Student: The target is a bacterial haloacid dehalogenase-like hydrolase: MKTILVDAWNTFVTEKGMDMDLLELLDSYPNPKIILTNANKQECITYRIINMPYQVFSLEHNPNKTDKAYYLKMLSHFNLKPTEVVYFEHNSEALNSATSVGIKTFSYNKEGSLDGLRIFLKNNLD

The starting binder is this nanobody: EVQLLESGGGEVQPGGSLRLSCAASGSTSSISGMSWYRQAPGKQREWVSTIFIEGSTNYAESVKGRFTISRDNAKNTLYLQMSSLRAEDTAVYYCARHDRGVSRRAPFADYWGQGTLVTVKP

Predicted complex (target, then binder):
């Protein structure tokens, strides 16, 4: 069963708080979930990445998600292969870094509908 | 090898309290969090509560305000403090360990305990 990786700020959490439609969508899958962020403890408070329903993983900018080493360290931490995860994220540099280590990615737009994400999850979680 | 051993179940009157324990053994280096699940007779196993490795917690609506999950890292032991118990809390309670992220709705975990029975007598 693959793990669903989700970006925190501007994806799962925004200035309006946690996106309840995303929460409902992710909870509809039995797959494990991990929230990926760069944030340290204080930044998590500031960006409302607190009281999350899923595991939050951060390297506290050492390195940032713009460096592929972030994803290599994250995969090693959870004992996961790139083929055992799927990932959605709003930031293109983070997506490029994740793709460069073999992670299947979806470019999320918080202003759009969830339709594309639903298709991505359905096609890649089998 | 990871092993999980629940204890503290028993019979209690409505409004009473119980504290469940789960002694964990094995490596903790990959742990994401630990959860309690429960299964009433004839029903599916359902999620009760999770504590993540960084210490944050989450609860099912049916138990929020009545149950408290906690962990003692030095003892590698998970707890569930249950209070204001109701008949509908009668179930086998399972300790679960998550290494590859958490799933709330479906009963998925990397490791499971054997369960401890809680009976709330009317």
């Amino acid at each position: 069963m693959k793990t669903i990786l989700v970006d925190a700020w501007n994806t799962f959490v925004t200035e309006k708080g946690m996106d309840m439609d995303l929460l409902e969508l992710l909870d509809s899958y039995p797959n494990p979930k991990i929230i990926l962020t760069n944030a340290n403890k204080q930044e998590c408070i500031t960006y409302r990445i607190i009281n999350m329903p899923y595991q939050v993983f951060s390297l506290e900018h050492n390195p940032n998600k713009t460096d592929k080493a972030y994803y290599l360290k994250m995969l090693s931490h959870f004992n996961l292969k790139p083929t055992e995860v799927v990932y959605f994220e709003h930031n293109s540099e983070a997506l490029n870094s994740a793709t460069s280590v073999g992670i299947k990615t979806f470019s999320y737009n918080k202003e759009g509908s969830l339709d594309g994400l639903r298709i991505f999850l359905k096609n890649n979680l089998d | 090898e990871v092993q999980l051993l629940e204890s503290g179940g028993g019979e209690v009157q409505p409004g009473g309290s119980l504290r469940l324990s789960c002694a964990a053994s094995g490596s903790t280096s990959s742990i994401s969090g630990m959860s309690w699940y429960r299964q009433a007779p004839g029903k599916q196993r359902e999620w009760v509560s999770t504590i993540f490795i960084e210490g944050s917690t989450n609860y099912a609506e049916s138990v929020k305000g009545r149950f408290t999950i906690s962990r003692d890292n030095a003892k590698n032991t998970l707890y569930l403090q249950m209070s204001s118990l109701r008949a509908e809390d009668t179930a086998v309670y399972y300790c679960a360990r998550h290494d590859r992220g958490v799933s709330r709705r479906a009963p998925f975990a990397d490791y499971w305990g054997q369960g401890t029975l809680v009976t709330v007598k009317p």

All structures and binding outcomes here are computed, with no experiment behind them.

Consider tyrosine in place of the binder's Phe108, a CDR3 residue resting against target Met1 and Pro32. Does it raise, lower or preserve predicted binding?

Tutor: It raises predicted binding, and this variant becomes the current lead. Tyr108 still lies against target Pro32, though not Met1, so the contacts alone don't explain the gain.

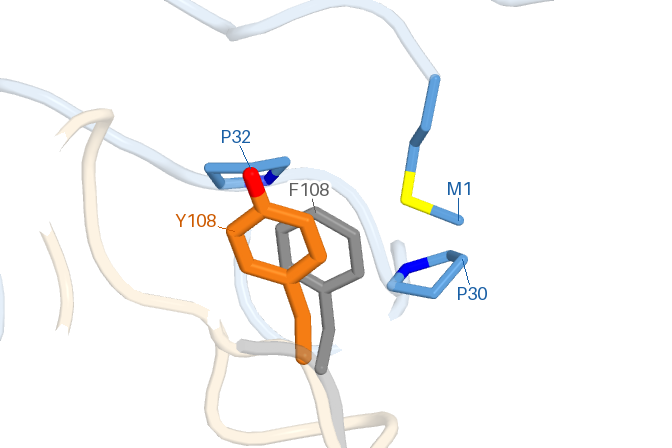
Tyrosine (orange) in place of Phe108 (gray), with target Met1, Pro30 and Pro32 in blue. In every panel, a dashed line is a polar contact in that particular model; a bond that most other predictions lack is treated as absent in the text.

Student: In CDR2, Phe52 sits against target Tyr54 and Gln55. Would tyrosine in its place likely compromise the binder's hold?

Tutor: Yes, the predicted hold weakens, so Phe52 stays. The variant has no reliably modelled position on the target. Perhaps this version of the interface accommodates the added hydroxyl poorly.

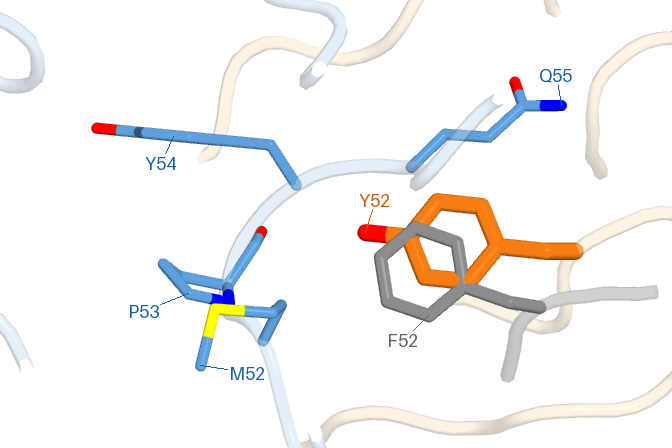
Tyrosine in place of Phe52, with target Met52, Pro53, Tyr54 and Gln55.

Student: Ser32 in CDR1 hydrogen-bonds to target Gln55, and binder Tyr108 touches target Pro32. Is glutamine in place of Ser32, together with leucine in place of Tyr108, deleterious to binding?

Tutor: Yes, severely so in the prediction, and neither is kept. No dependable binding arrangement emerges. Glutamine may be too long to reproduce serine's bond, and leucine lacks a ring to lay against proline, but this step can't separate their effects.

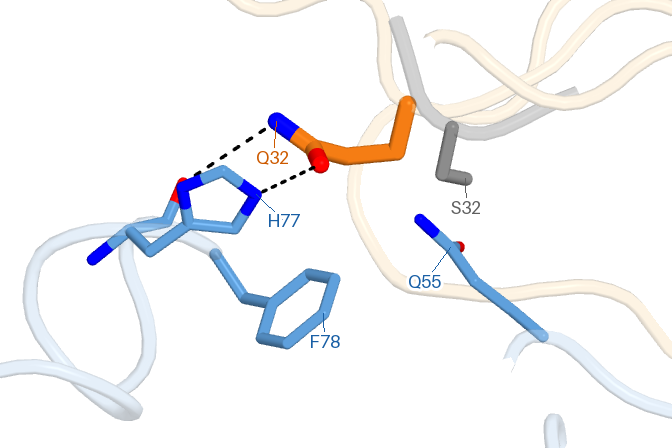
Glutamine in place of Ser32, with target Gln55, His77 and Phe78.

Student: What does isoleucine in place of that same Ser32, the partner of target Gln55, do to affinity on its own?

Tutor: It greatly reduces predicted affinity and leaves the binder's placement uncertain, so serine stays. Isoleucine's side chain cannot hydrogen-bond, and its branched bulk may fit badly here.

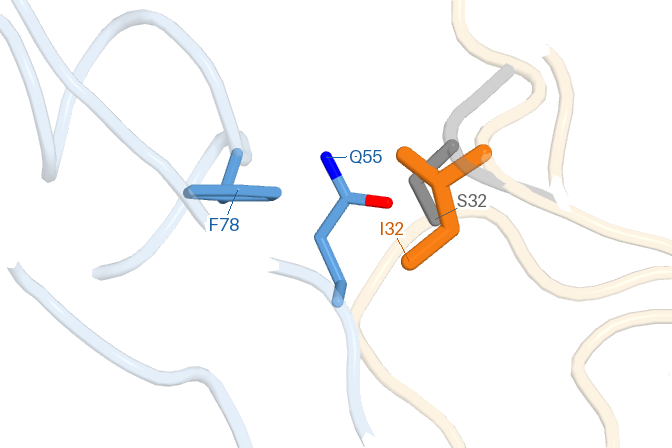
Isoleucine in place of Ser32, with target Gln55 and Phe78.

Student: Gly101 in CDR3 only grazes target Pro32, Lys33, Ile34 and Gln55. Does alanine in its place reduce affinity?

Tutor: Yes, predicted affinity falls sharply, and glycine is retained. With just one extra methyl group, the complex can no longer be modelled with confidence. The loop may pass too close to the target for a side chain, or need backbone angles that glycine adopts most easily.

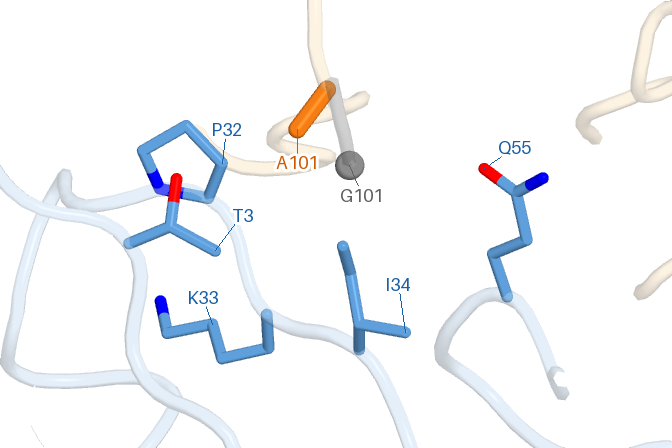
Alanine in place of Gly101, with target Thr3, Pro32, Lys33, Ile34 and Gln55.

Student: Arg105 in CDR3 leans on target Asp27 and hydrogen-bonds to its backbone. I'd welcome your opinion on whether tyrosine in its place pushes affinity up or down.

Tutor: Far down, as predicted, so the current lead stands. There is no trustworthy structure to inspect, but a rigid ring probably cannot mimic arginine's flexible reach to a backbone oxygen.

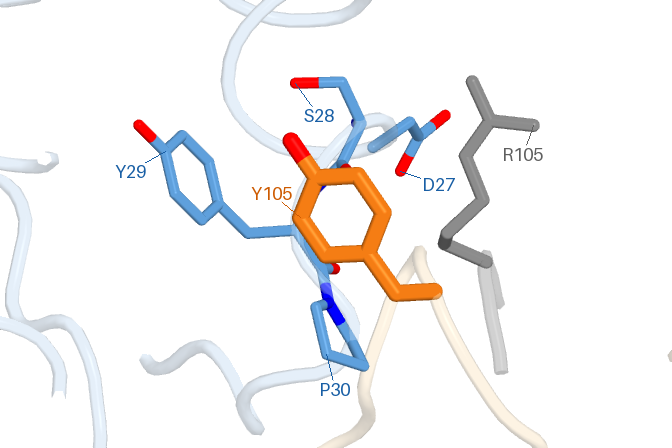
Tyrosine in place of Arg105, overlaid on the earlier design's pose, with target Asp27, Ser28, Tyr29 and Pro30.

Student: Gly33 in CDR1 has no lasting target contact, while Val102 in CDR3 forms a backbone-to-backbone hydrogen bond with target Lys33. Consider valine in place of Gly33 and phenylalanine in place of Val102. Do they raise, lower or preserve binding?

Tutor: They raise predicted binding greatly, and both join Tyr108 in the current lead. Phe102 keeps the backbone bond, and Val33 settles against target Gln55. That glutamine loses its bond to binder Ser32 but gains partners in CDR2: Ile53 touches it and bonds to it through the backbone, and Glu54 hydrogen-bonds to it too. Fuller engagement of Gln55 may explain the gain, though neither replacement can be credited alone.

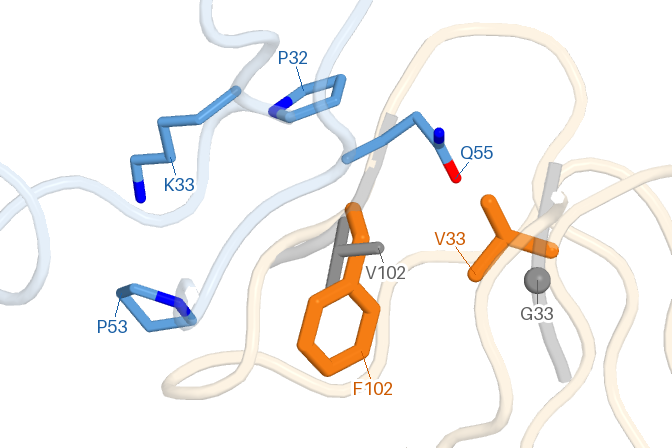
Valine in place of Gly33 and phenylalanine in place of Val102, with target Pro32, Lys33, Pro53 and Gln55.

Student: Would asparagine in place of binder Glu54, now bonded to target Gln55, likely compromise the hold?

Tutor: Yes, the modelled hold loosens, so Glu54 remains. Asn54 makes no consistent contact with the target, plausibly because it is too short to reach.

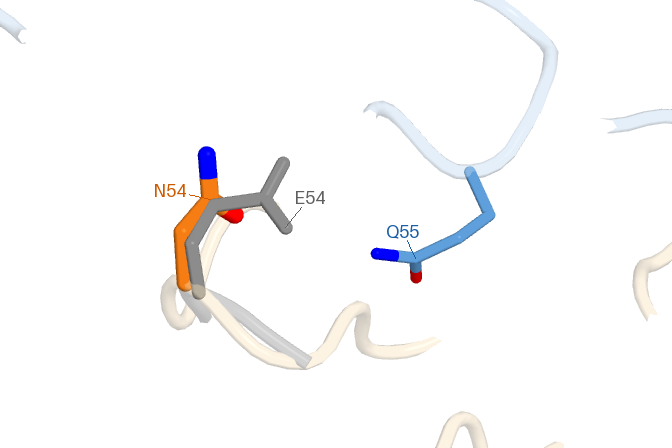
Asparagine in place of Glu54, with target Gln55.

Student: Binder Phe52 now covers target Pro53, Tyr54 and Gln55, and binder Phe102 has its backbone bond to target Lys33. Is leucine in place of Phe52, with tyrosine in place of Phe102, deleterious?

Tutor: Yes, predicted binding is much worse, and both are dropped. Leu52 touches only target Tyr54. Tyr102 keeps the backbone bond, hydrogen-bonds to the backbone of target Pro53, and contacts both Pro53 and Tyr54. Elsewhere, binder Glu54 and Ser103 lose their bonds to target Gln55 and Lys33 respectively, and binder Arg105 shifts its packing from target Asp27 to Tyr29 and Pro30. The new contacts apparently don't repay the losses, but either replacement could be responsible.

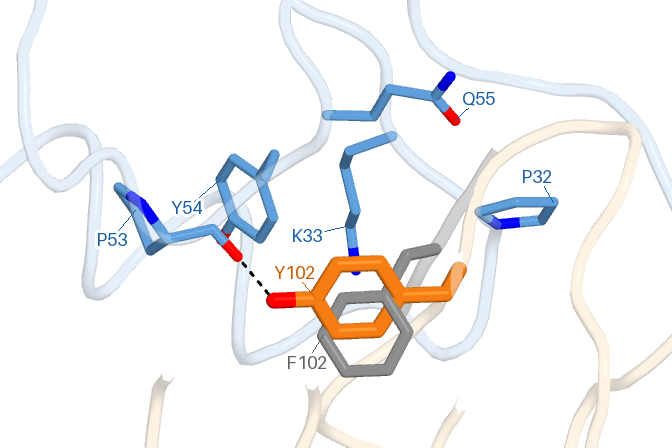
Tyrosine in place of Phe102, with target Pro32, Lys33, Pro53, Tyr54 and Gln55.

Student: Binder Gly101 still brushes target Pro32, Lys33 and Ile34. What does isoleucine in its place do to affinity?

Tutor: It cuts the expected affinity drastically, so glycine stays. The binder finds no convincing position, which fits the lack of room or backbone freedom that alanine suggests.

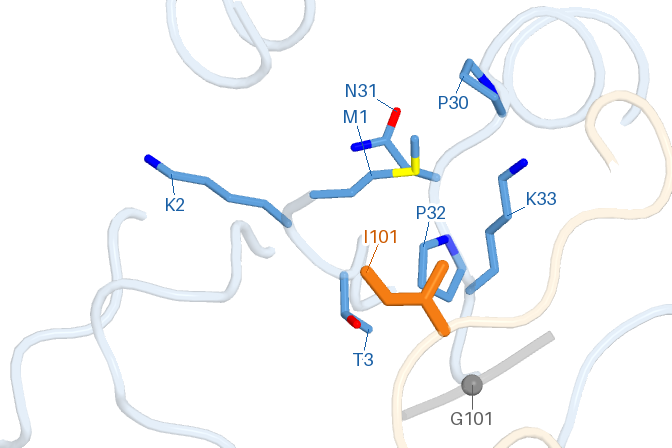
Isoleucine in place of Gly101, overlaid on the earlier design's pose, with target residues including Thr3, Pro32 and Lys33.

Student: Does glutamate in place of Gly101, beside those same target residues, reduce affinity?

Tutor: Yes, the predicted loss is large, and the current lead is unchanged. Again the complex is uncertain. Since small, branched and charged side chains all fare badly, the position seems to need glycine itself.

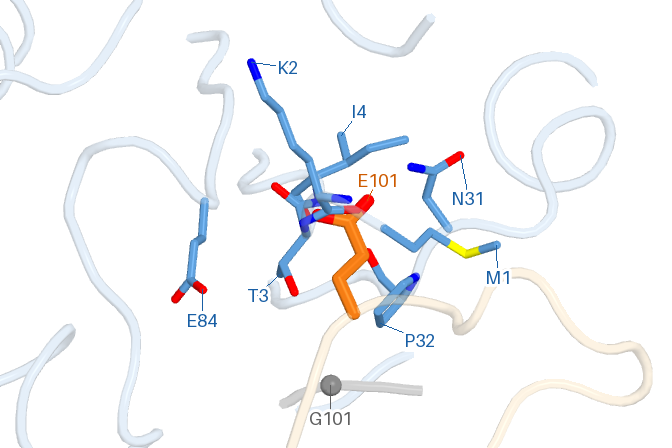
Glutamate in place of Gly101, overlaid on the earlier design's pose, with target residues including Lys2, Thr3, Pro32 and Glu84.

Student: Pro107 in CDR3 makes no regular contact with the target. Do you expect glutamate in its place to push affinity up or down?

Tutor: Up, by a large predicted margin, and Glu107 enters the current lead. Both it and binder Arg105 now rest against target Pro30. Binder Arg104 and Arg105 give up their packing against target Asp27, and Arg104 also leaves target Pro53. Glu107 shows no salt bridge, so the benefit may come from covering Pro30, or from freeing the loop of proline's rigidity.

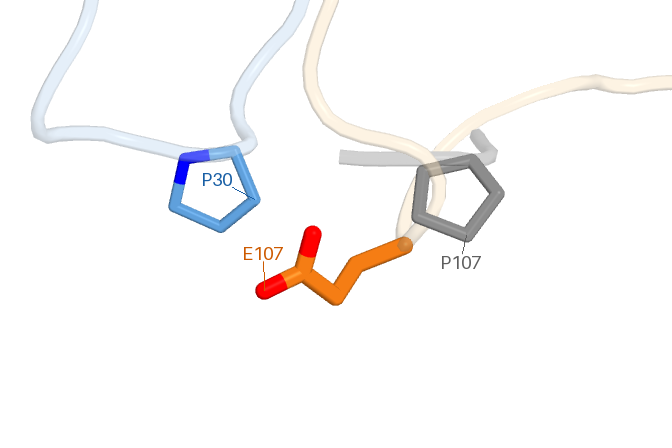
Glutamate in place of Pro107, with target Pro30.

Student: Ser103 in CDR3 hydrogen-bonds to target Lys33 and to the backbone of target Pro30. Consider glycine in its place. Is binding raised, lowered or preserved?

Tutor: Predicted binding is lowered, so serine is kept. Gly103 merely skims target Asn31, Pro32 and Lys33. The missing hydroxyl probably helps pin the loop to the target.

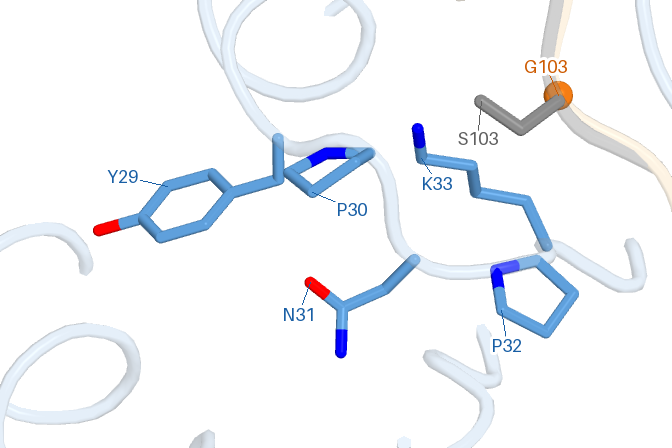
Glycine in place of Ser103, with target Tyr29 through Lys33.

Student: In the current lead, Phe52 lies against target Pro53, Tyr54 and Gln55. Would tyrosine in its place likely compromise the hold in this setting?

Tutor: Unlikely; the predicted hold is about the same, and Phe52 stays. Tyr52 still contacts target Tyr54 and Gln55, and trades packing on Pro53 for a hydrogen bond to its backbone. That bond may just offset the cost of taking the hydroxyl out of water. Given the loss in the second step, tolerance for tyrosine seems to depend on the surrounding residues.

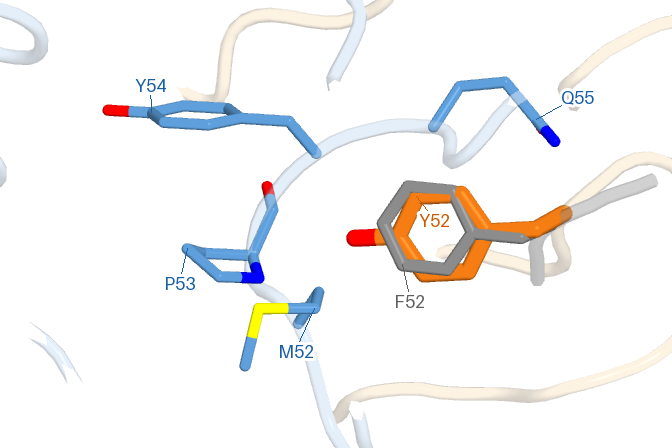
Tyrosine in place of Phe52, with target Met52 through Gln55.

Student: Binder Arg105 now bonds to the backbone of target Ser28 and touches Pro30. Is tyrosine in its place deleterious here?

Tutor: Yes, strongly deleterious to predicted binding, so arginine remains. Tyr105 touches target Pro30, as binder Tyr108 now does, but lacks the backbone bond. Binder Arg100 also loses its bond to target Met1, Ser103 its bond to target Lys33, and Arg104 its salt bridge with target Asp27. Arginine at 105 may therefore help position the whole loop.

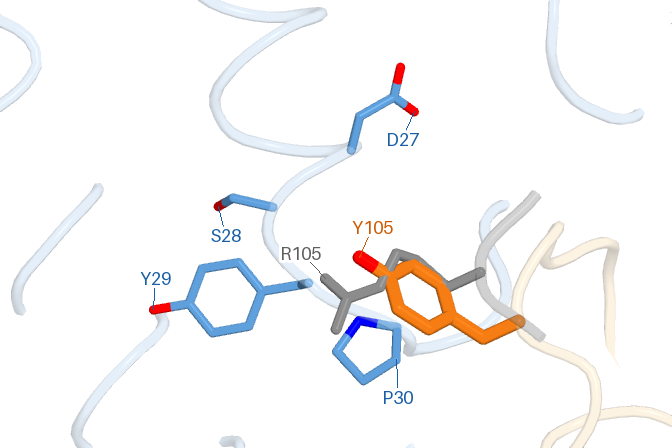
Tyrosine in place of Arg105, with target Asp27 through Pro30.

Student: Arg100 in CDR3 hydrogen-bonds to the backbone of target Met1, bonds through its own backbone to Thr3, and lies against Leu80. What does asparagine in its place do to affinity?

Tutor: It reduces computed affinity steeply and is not kept. No reliable arrangement is predicted. Asparagine is probably too short to reach target Met1 while also covering Leu80.

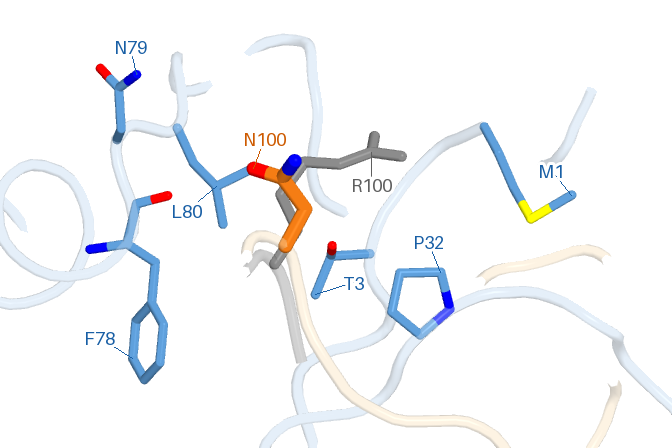
Asparagine in place of Arg100, overlaid on the earlier design's pose, with target residues including Met1, Thr3 and Leu80.

Student: Which design ranks highest overall?

Tutor: The one carrying Val33, Phe102, Glu107 and Tyr108, which has a confidently modelled interface and far better predicted binding than the start: EVQLLESGGGEVQPGGSLRLSCAASGSTSSISVMSWYRQAPGKQREWVSTIFIEGSTNYAESVKGRFTISRDNAKNTLYLQMSSLRAEDTAVYYCARHDRGFSRRAEYADYWGQGTLVTVKP

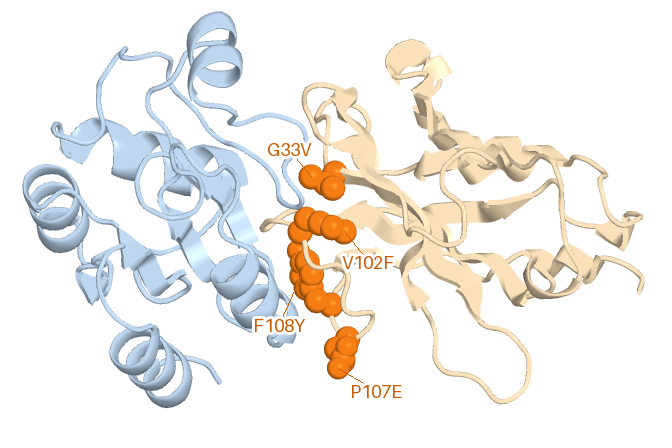
The final complex, with the target pale blue, the binder pale orange and the side chains that differ from the start as orange spheres.

Student: So what does this target want from a binder?

Tutor: The predictions favor a CDR3 that hydrogen-bonds to the target's backbone. That means long arginines at binder positions 100 and 105, reaching target Met1 and Ser28, and a small hydroxyl at 103 for target Pro30 and Lys33. Binder Phe102 pairs its backbone with target Lys33 and contacts Tyr54, while Arg104 supplies a positive charge for target Asp27. Glutamate is favored over proline at 107, against target Pro30, and tyrosine over phenylalanine at 108, against target Met1 and Pro32.

They also favor surrounding target Gln55, with hydrophobic side chains at binder positions 33 and 53, an aromatic ring at 52 and glutamate's reach at 54. They argue against adding a side chain at 101, putting tyrosine at 105, shortening the polar residues at 54, 100 or 103 and, at least while binder Ser32 bonds to Gln55, adding bulk at 32.